# A nanobody against Cas1, mutation by mutation

The surface covered by this nanobody combined strands bearing hydrophobic and basic side chains with an adjoining loop. It belonged to the CRISPR-associated protein Cas1 from Bacteroidales, possibly to just one domain.

The target sequence was: MLKRALFFSTPFCLSLRDNQLVIATKEAPNLRKSVPIEDIGVVVLEHQQTTVTLPLLNALSDRNVAVAFATATGCPTPC

The starting nanobody was: QVQLVESGGGLVQAGGSLRLSCAASGITFSDDSNGWYRQAPGKERELVAGINSDDGSTYYADSVKGRFTISRDNAKNTVYLQMNSLKPEDTAVYYCAALSVDGKRLLYWGQGTQVTVSS

Predicted complex (target, then binder):
Amino acid sequence: MLKRALFFSTPFCLSLRDNQLVIATKEAPNLRKSVPIEDIGVVVLEHQQTTVTLPLLNALSDRNVAVAFATATGCPTPC
Amino acid sequence: QVQLVESGGGLVQAGGSLRLSCAASGITFSDDSNGWYRQAPGKERELVAGINSDDGSTYYADSVKGRFTISRDNAKNTVYLQMNSLKPEDTAVYYCAALSVDGKRLLYWGQGTQVTVSS
Repeated sequence: MLKRALFFSTPFCLSLRDNQLVIATKEAPNLRKSVPIEDIGVVVLEHQQTTVTLPLLNALSDRNVAVAFATATGCPTPC
Repeated sequence: QVQLVESGGGLVQAGGSLRLSCAASGITFSDDSNGWYRQAPGKERELVAGINSDDGSTYYADSVKGRFTISRDNAKNTVYLQMNSLKPEDTAVYYCAALSVDGKRLLYWGQGTQVTVSS
């Protein structure tokens, strides 16, 4: 089964609900898209203003989803 | 490539109605969340209506509740905004948006269509 690669190149708010990744814009949180985490292979965080919740990060880690950070706009924590 | 094209804007008298359309190519709306935003001169862009793909729920800004209806025709890959009982305060450029995981981007915008409501 092919897994999605999601590139967050503009600001989003990313959270966890019902074991799904919830994608919303910062200015209009009432418009959202949910993606089952089992369908995701990699998440690329390319914008400094994108926010993620700790429960989401834990759920992504638990399901071995790769999380990558952009070097030009982000300052990733040392692995 | 993904393209969203709005149509149906124009000049209308207060109390009148307009129906905006947004047709998509390059993505399929059936799995997307769709929104209509508007931006009046000197104001920030605001979401006025939305359909969320996860539960099919709709959202309306308080200023348009009861007057605007968002709908989607998946066979035509088109989303609509029915605007009734229009007020001069509804004058704005209206933008179609799609939040989709099926393209190279997550958020897609149309070019906008002008709606002008005269008294």

Numbering runs sequentially along each chain, without an antibody scheme. Every structure and outcome here was predicted by computer, and none was measured.

At the start, the binder's CDR3 lay across target strand residues R4, L6, F8 and I23. CDR1, CDR2 and the framework met the stretch from E27 to S34.

## L99->R

Modelling placed L99->R far below the running best, then the starting design. This CDR3 leucine had packed against target I23, R32 and K33, and arginine left no reliable pose. Presumably a positive charge was unwelcome between a hydrophobic residue and two basic ones.

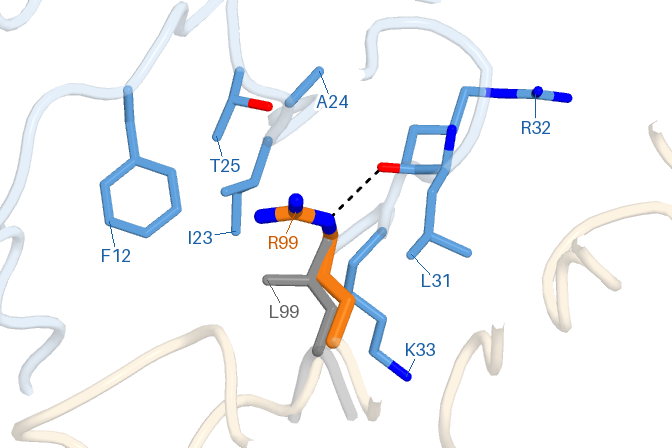
L99->R is shown near target I23, R32 and K33, with the old side chain gray, the new one orange and target residues blue. Only one of the repeated predictions is pictured each time, with dashes for its possible hydrogen bonds; the text follows the consensus of the predictions, so the two can differ.

## G35->R

With G35->R in CDR1, the binder was predicted to roughly match the running best. Glycine had grazed target L31, whereas arginine hydrogen-bonded to T25 and the L31 backbone and paired with E27. Binder Y37 lost its packing on A28 and L31, perhaps cancelling the gain, and glycine stayed.

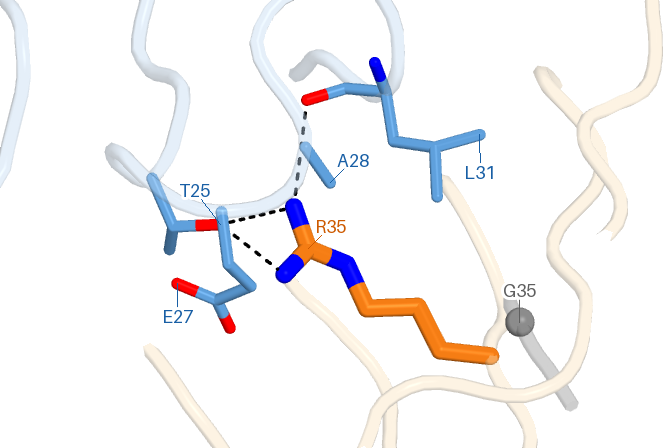
G35->R is shown beside target T25, E27 and L31.

## Y59->D and L106->E

With Y59->D and L106->E, the binder was expected to bind far less tightly. In CDR2, tyrosine had rested on target N30, and in CDR3, leucine on F8 and F12. Both acids made only glancing contact. Carboxylates suit aromatic surfaces poorly, but either mutation could have been responsible.

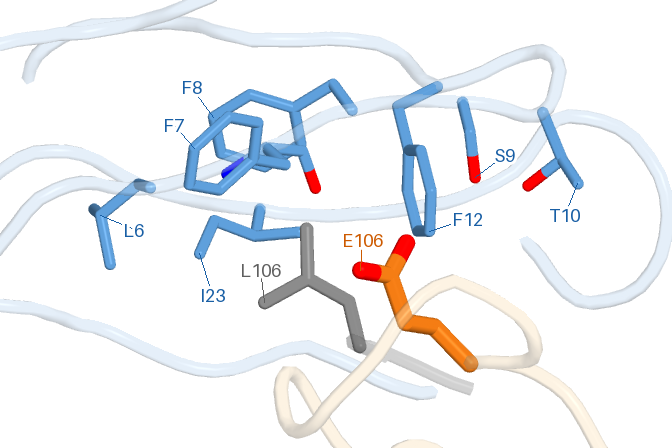
L106->E is shown near target F8, S9, T10 and F12.

## D31->E and Y59->L

Against the target, D31->E with Y59->L made for an essentially unchanged binder in the prediction. CDR1 position 31 kept its backbone hydrogen bond to target K33, and leucine took over tyrosine's packing on N30. Both contacts survived, but neither mutation was kept.

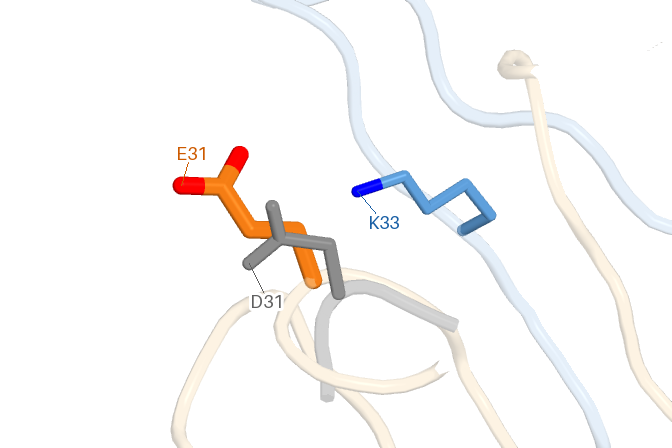
D31->E is shown beside target K33.

## N52->W and V101->W

For the candidate carrying N52->W and V101->W, predicted affinity was far lower. CDR2's asparagine had hydrogen-bonded to the backbone of target N30 and R32, while CDR3's valine nestled among R4, L6, K33 and V35. No dependable pose emerged, possibly because one or both tryptophans were too bulky.

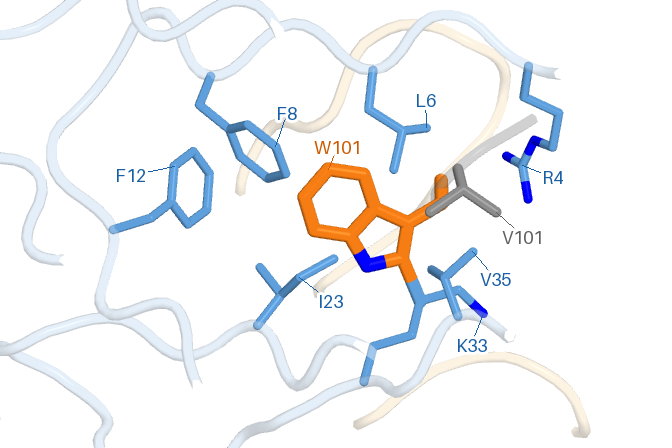
V101->W is shown among target R4, L6, K33 and V35.

## N52->F and L99->Q

Modelling put N52->F with L99->Q far below the running best, with no trustworthy pose. Phenylalanine could not supply asparagine's side-chain hydrogen bonds, and glutamine brought a polar amide to the hydrophobic contact with target I23. Either might explain the drop.

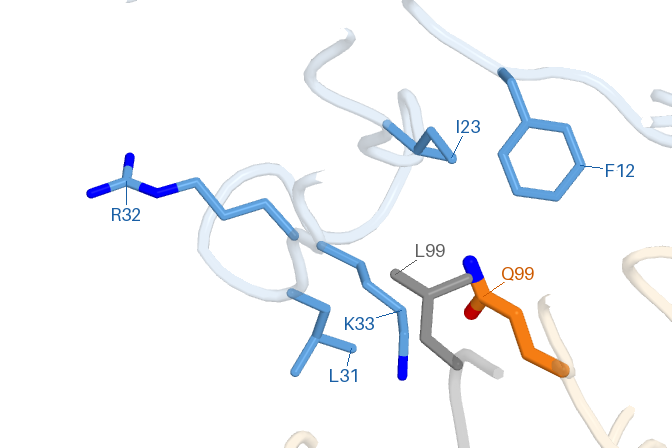
L99->Q is shown near target I23, R32 and K33.

## D102->R

With D102->R in CDR3, the binder appeared in the model to equal the running best. Aspartate's salt bridge to target R4 gave way to a faint contact. That bridge apparently contributed little, as often happens with exposed ion pairs. Aspartate stayed.

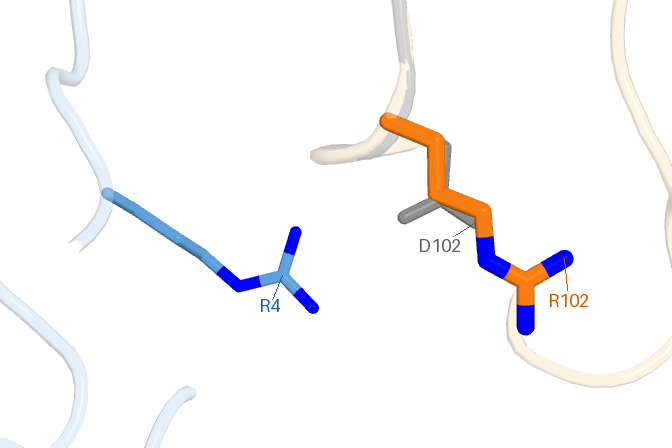
D102->R is shown beside target R4.

## D31->G

With D31->G, the binder was expected to bind about as tightly. The hydrogen bond to target K33 persisted, since it came from the binder's backbone and needed no side chain. The running best was unchanged.

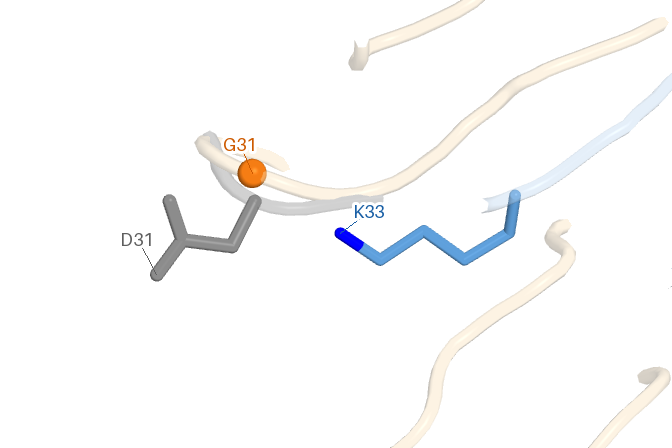
D31->G is shown beside target K33.

## D54->S and Y59->R

D54->S with Y59->R made for a far worse predicted binder, whose pose was uncertain. CDR2's D54 had formed salt bridges with target R17 and R32 and a hydrogen bond with S34. Removing an acid there while adding a base near N30 plausibly clashed with this positive surface, though the effects were not separated.

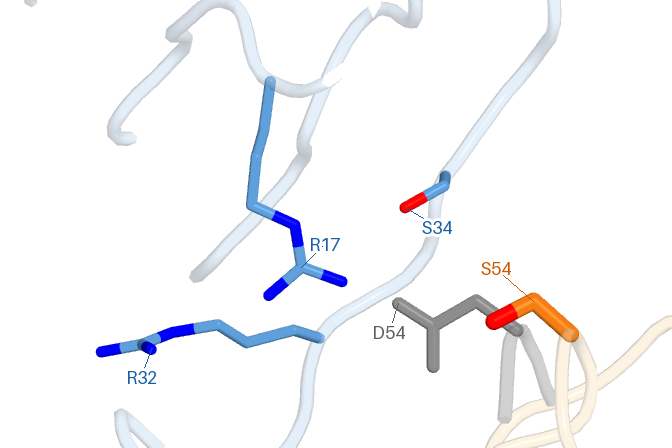
D54->S is shown near target R17, R32 and S34.

## S33->Y and I51->F

For S33->Y with I51->F, computed affinity was far lower, and the model settled on no pose. CDR1's small serine had touched target L31 and hydrogen-bonded to the R32 backbone, while CDR2's isoleucine only brushed L31. There may have been too little room for one or both rings.

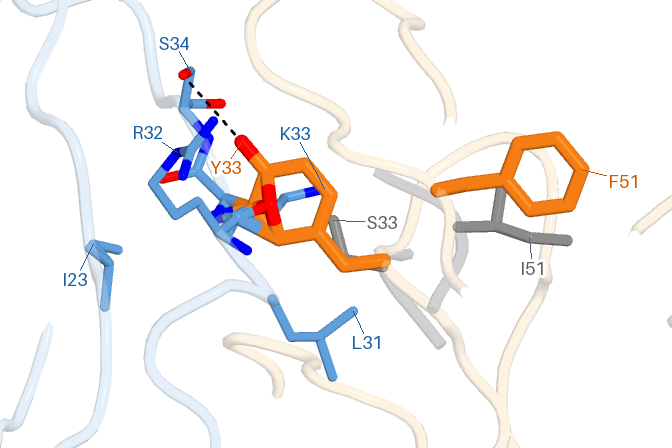
S33->Y and I51->F are shown near target L31, R32 and K33.

## D54->W

Prediction placed D54->W far below the running best, again without a reliable pose. This time position 54 changed alone. Tryptophan could not form aspartate's salt bridges to target R17 and R32, so lost charge, perhaps with added bulk, was the likely cause.

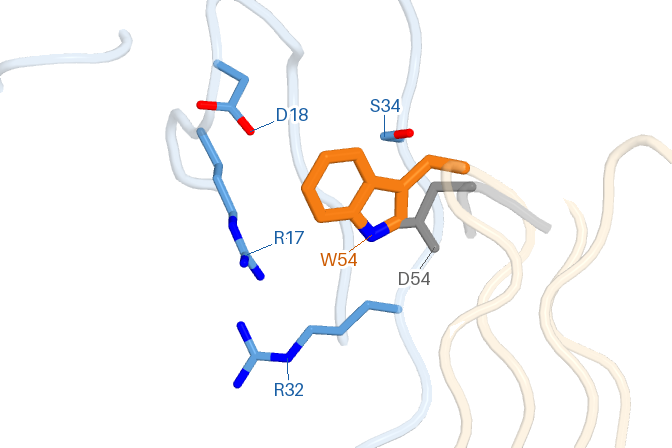
D54->W is shown near target R17, R32 and S34.

## S53->P and R105->P

With S53->P and R105->P, the binder was predicted to outbind the running best, and both were carried forward. In CDR2, position 53 traded a hydrogen bond to target K33 for packing against it. In CDR3, arginine had made no lasting contact, but proline settled on F8 and F12.

The pose shifted, and binder Y37 and Y59 gained hydrogen bonds to N30. Proline stiffens loops and stacks well on aromatic rings, although neither mutation could be credited alone.

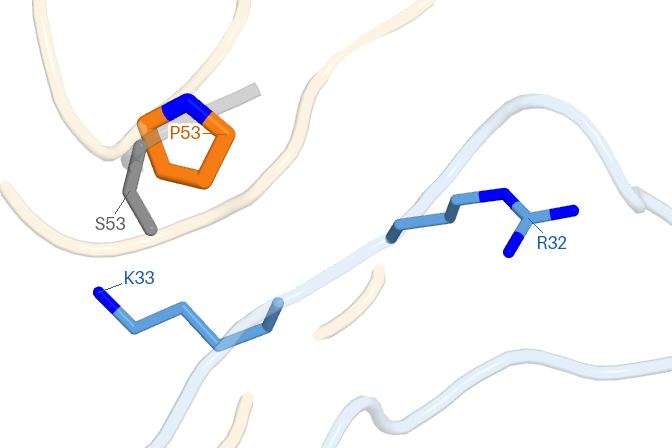
S53->P is shown beside target R32 and K33.

## L106->G

With L106->G, the binder was expected to bind more tightly, and this candidate became the running best. In the shifted pose, leucine had only skimmed target T10 and F12, and glycine merely brushed F12. Binder V101 gained packing on I23. Shedding an underused side chain may have let CDR3 settle.

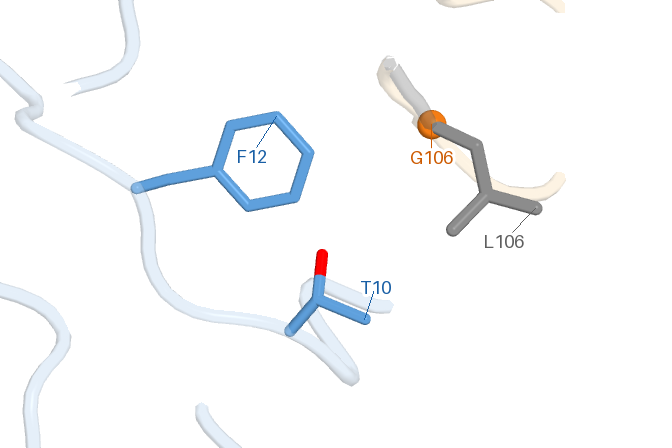
L106->G is shown near target T10 and F12.

## V101->Y

Against the target, V101->Y made for a worse binder in the model. Tyrosine reached R4, L6 and V35 and still touched K33, but lost valine's packing on I23 and its backbone hydrogen bond to R4. The ring probably held the binder's backbone away from the strand.

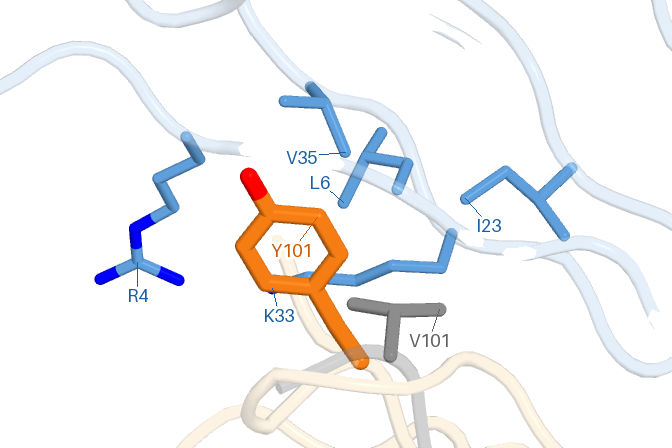
V101->Y is shown among target R4, L6, I23, K33 and V35.

## L99->I

For L99->I, predicted affinity was lower. Isoleucine kept leucine's contacts with target I23, L31 and R32 and added A24 and K33. However, binder Y37 lost its hydrogen bonds to N30, and P53 left K33. Branching closer to the backbone may have nudged the interface out of place.

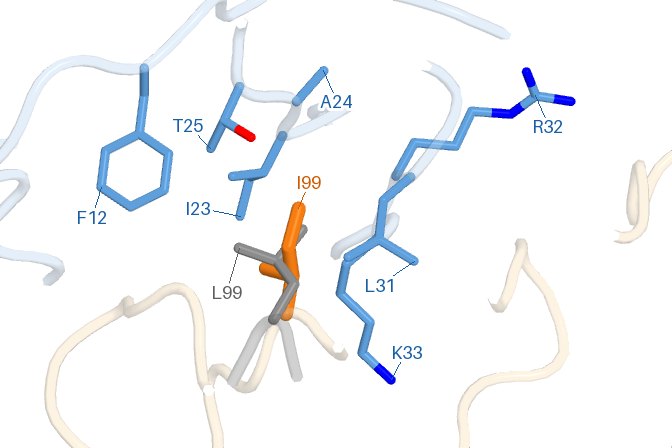
L99->I is shown among target I23, A24, L31, R32 and K33.

## A98->P and D102->S

Modelling placed A98->P with D102->S, both in CDR3, far below the running best. Position 98 lost its faint contact with target L31, position 102 still only grazed R4, and binder Y37 and L47 lost contacts with N30. Proline might have distorted the loop's base, but it was never tested alone.

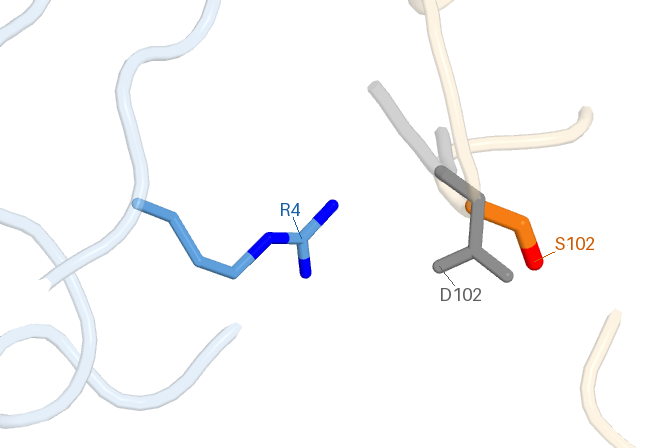
D102->S is shown beside target R4.

## D31->G and V101->A

With D31->G and V101->A, the binder was predicted to outbind the running best, and both were kept. Glycine retained the backbone bond to target K33. Alanine gave up I23 but kept its K33 packing and backbone bond to R4, while binder D102 and G103 added backbone bonds to R4.

A smaller side chain probably let CDR3 approach the strand. D31->G had been neutral earlier, which pointed toward alanine, but that test used a different background.

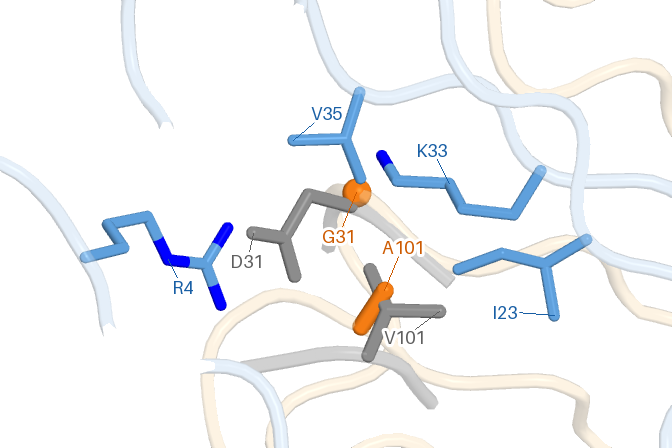
V101->A and D31->G are shown near target R4, I23, K33 and V35.

## What the predictions favored

The overall best carried D31->G, S53->P, V101->A, R105->P and L106->G. It had a confidently modelled interface and was predicted to bind far better than the start.

Its sequence was: QVQLVESGGGLVQAGGSLRLSCAASGITFSGDSNGWYRQAPGKERELVAGINPDDGSTYYADSVKGRFTISRDNAKNTVYLQMNSLKPEDTAVYYCAALSADGKPGLYWGQGTQVTVSS

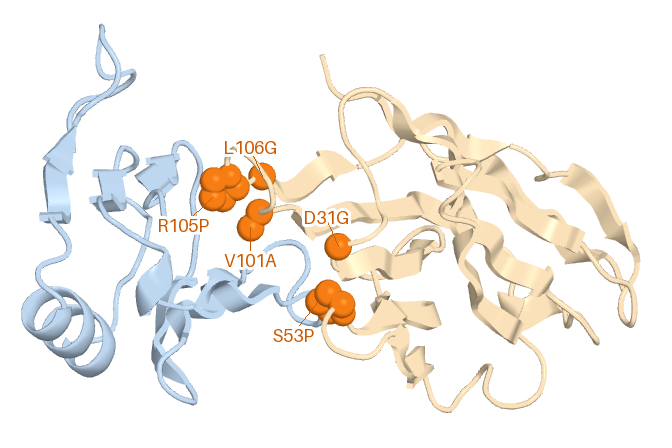
The final complex is shown with the target pale blue, the binder pale orange and side chains differing from the start as orange spheres.

The predictions favored compact hydrophobic side chains on the target's strands. Binder L99 covered I23, L31, R32 and K33, and outperformed even isoleucine. P105 covered L6, F8, F12 and I23. A small residue at 101 accompanied backbone bonds from positions 101 to 103 to target R4, and glycine suited 106.

Along the target's loop, binder S33 hydrogen-bonded to the R32 backbone, Y37 and Y59 engaged N30, and L107 and W109 lay on E27 and A28. Position 31 needed only its backbone. N52 and D54 made no steady contact in the final pose, yet every candidate replacing them in the starting pose fared far worse, so keeping them was the safer choice.

The predictions argued against charged or polar residues at 99, aromatic bulk at 101 and, less certainly, large rings around 33, 51 and 52 or proline at 98. Above all, they favored a close backbone fit over simply touching more of the target.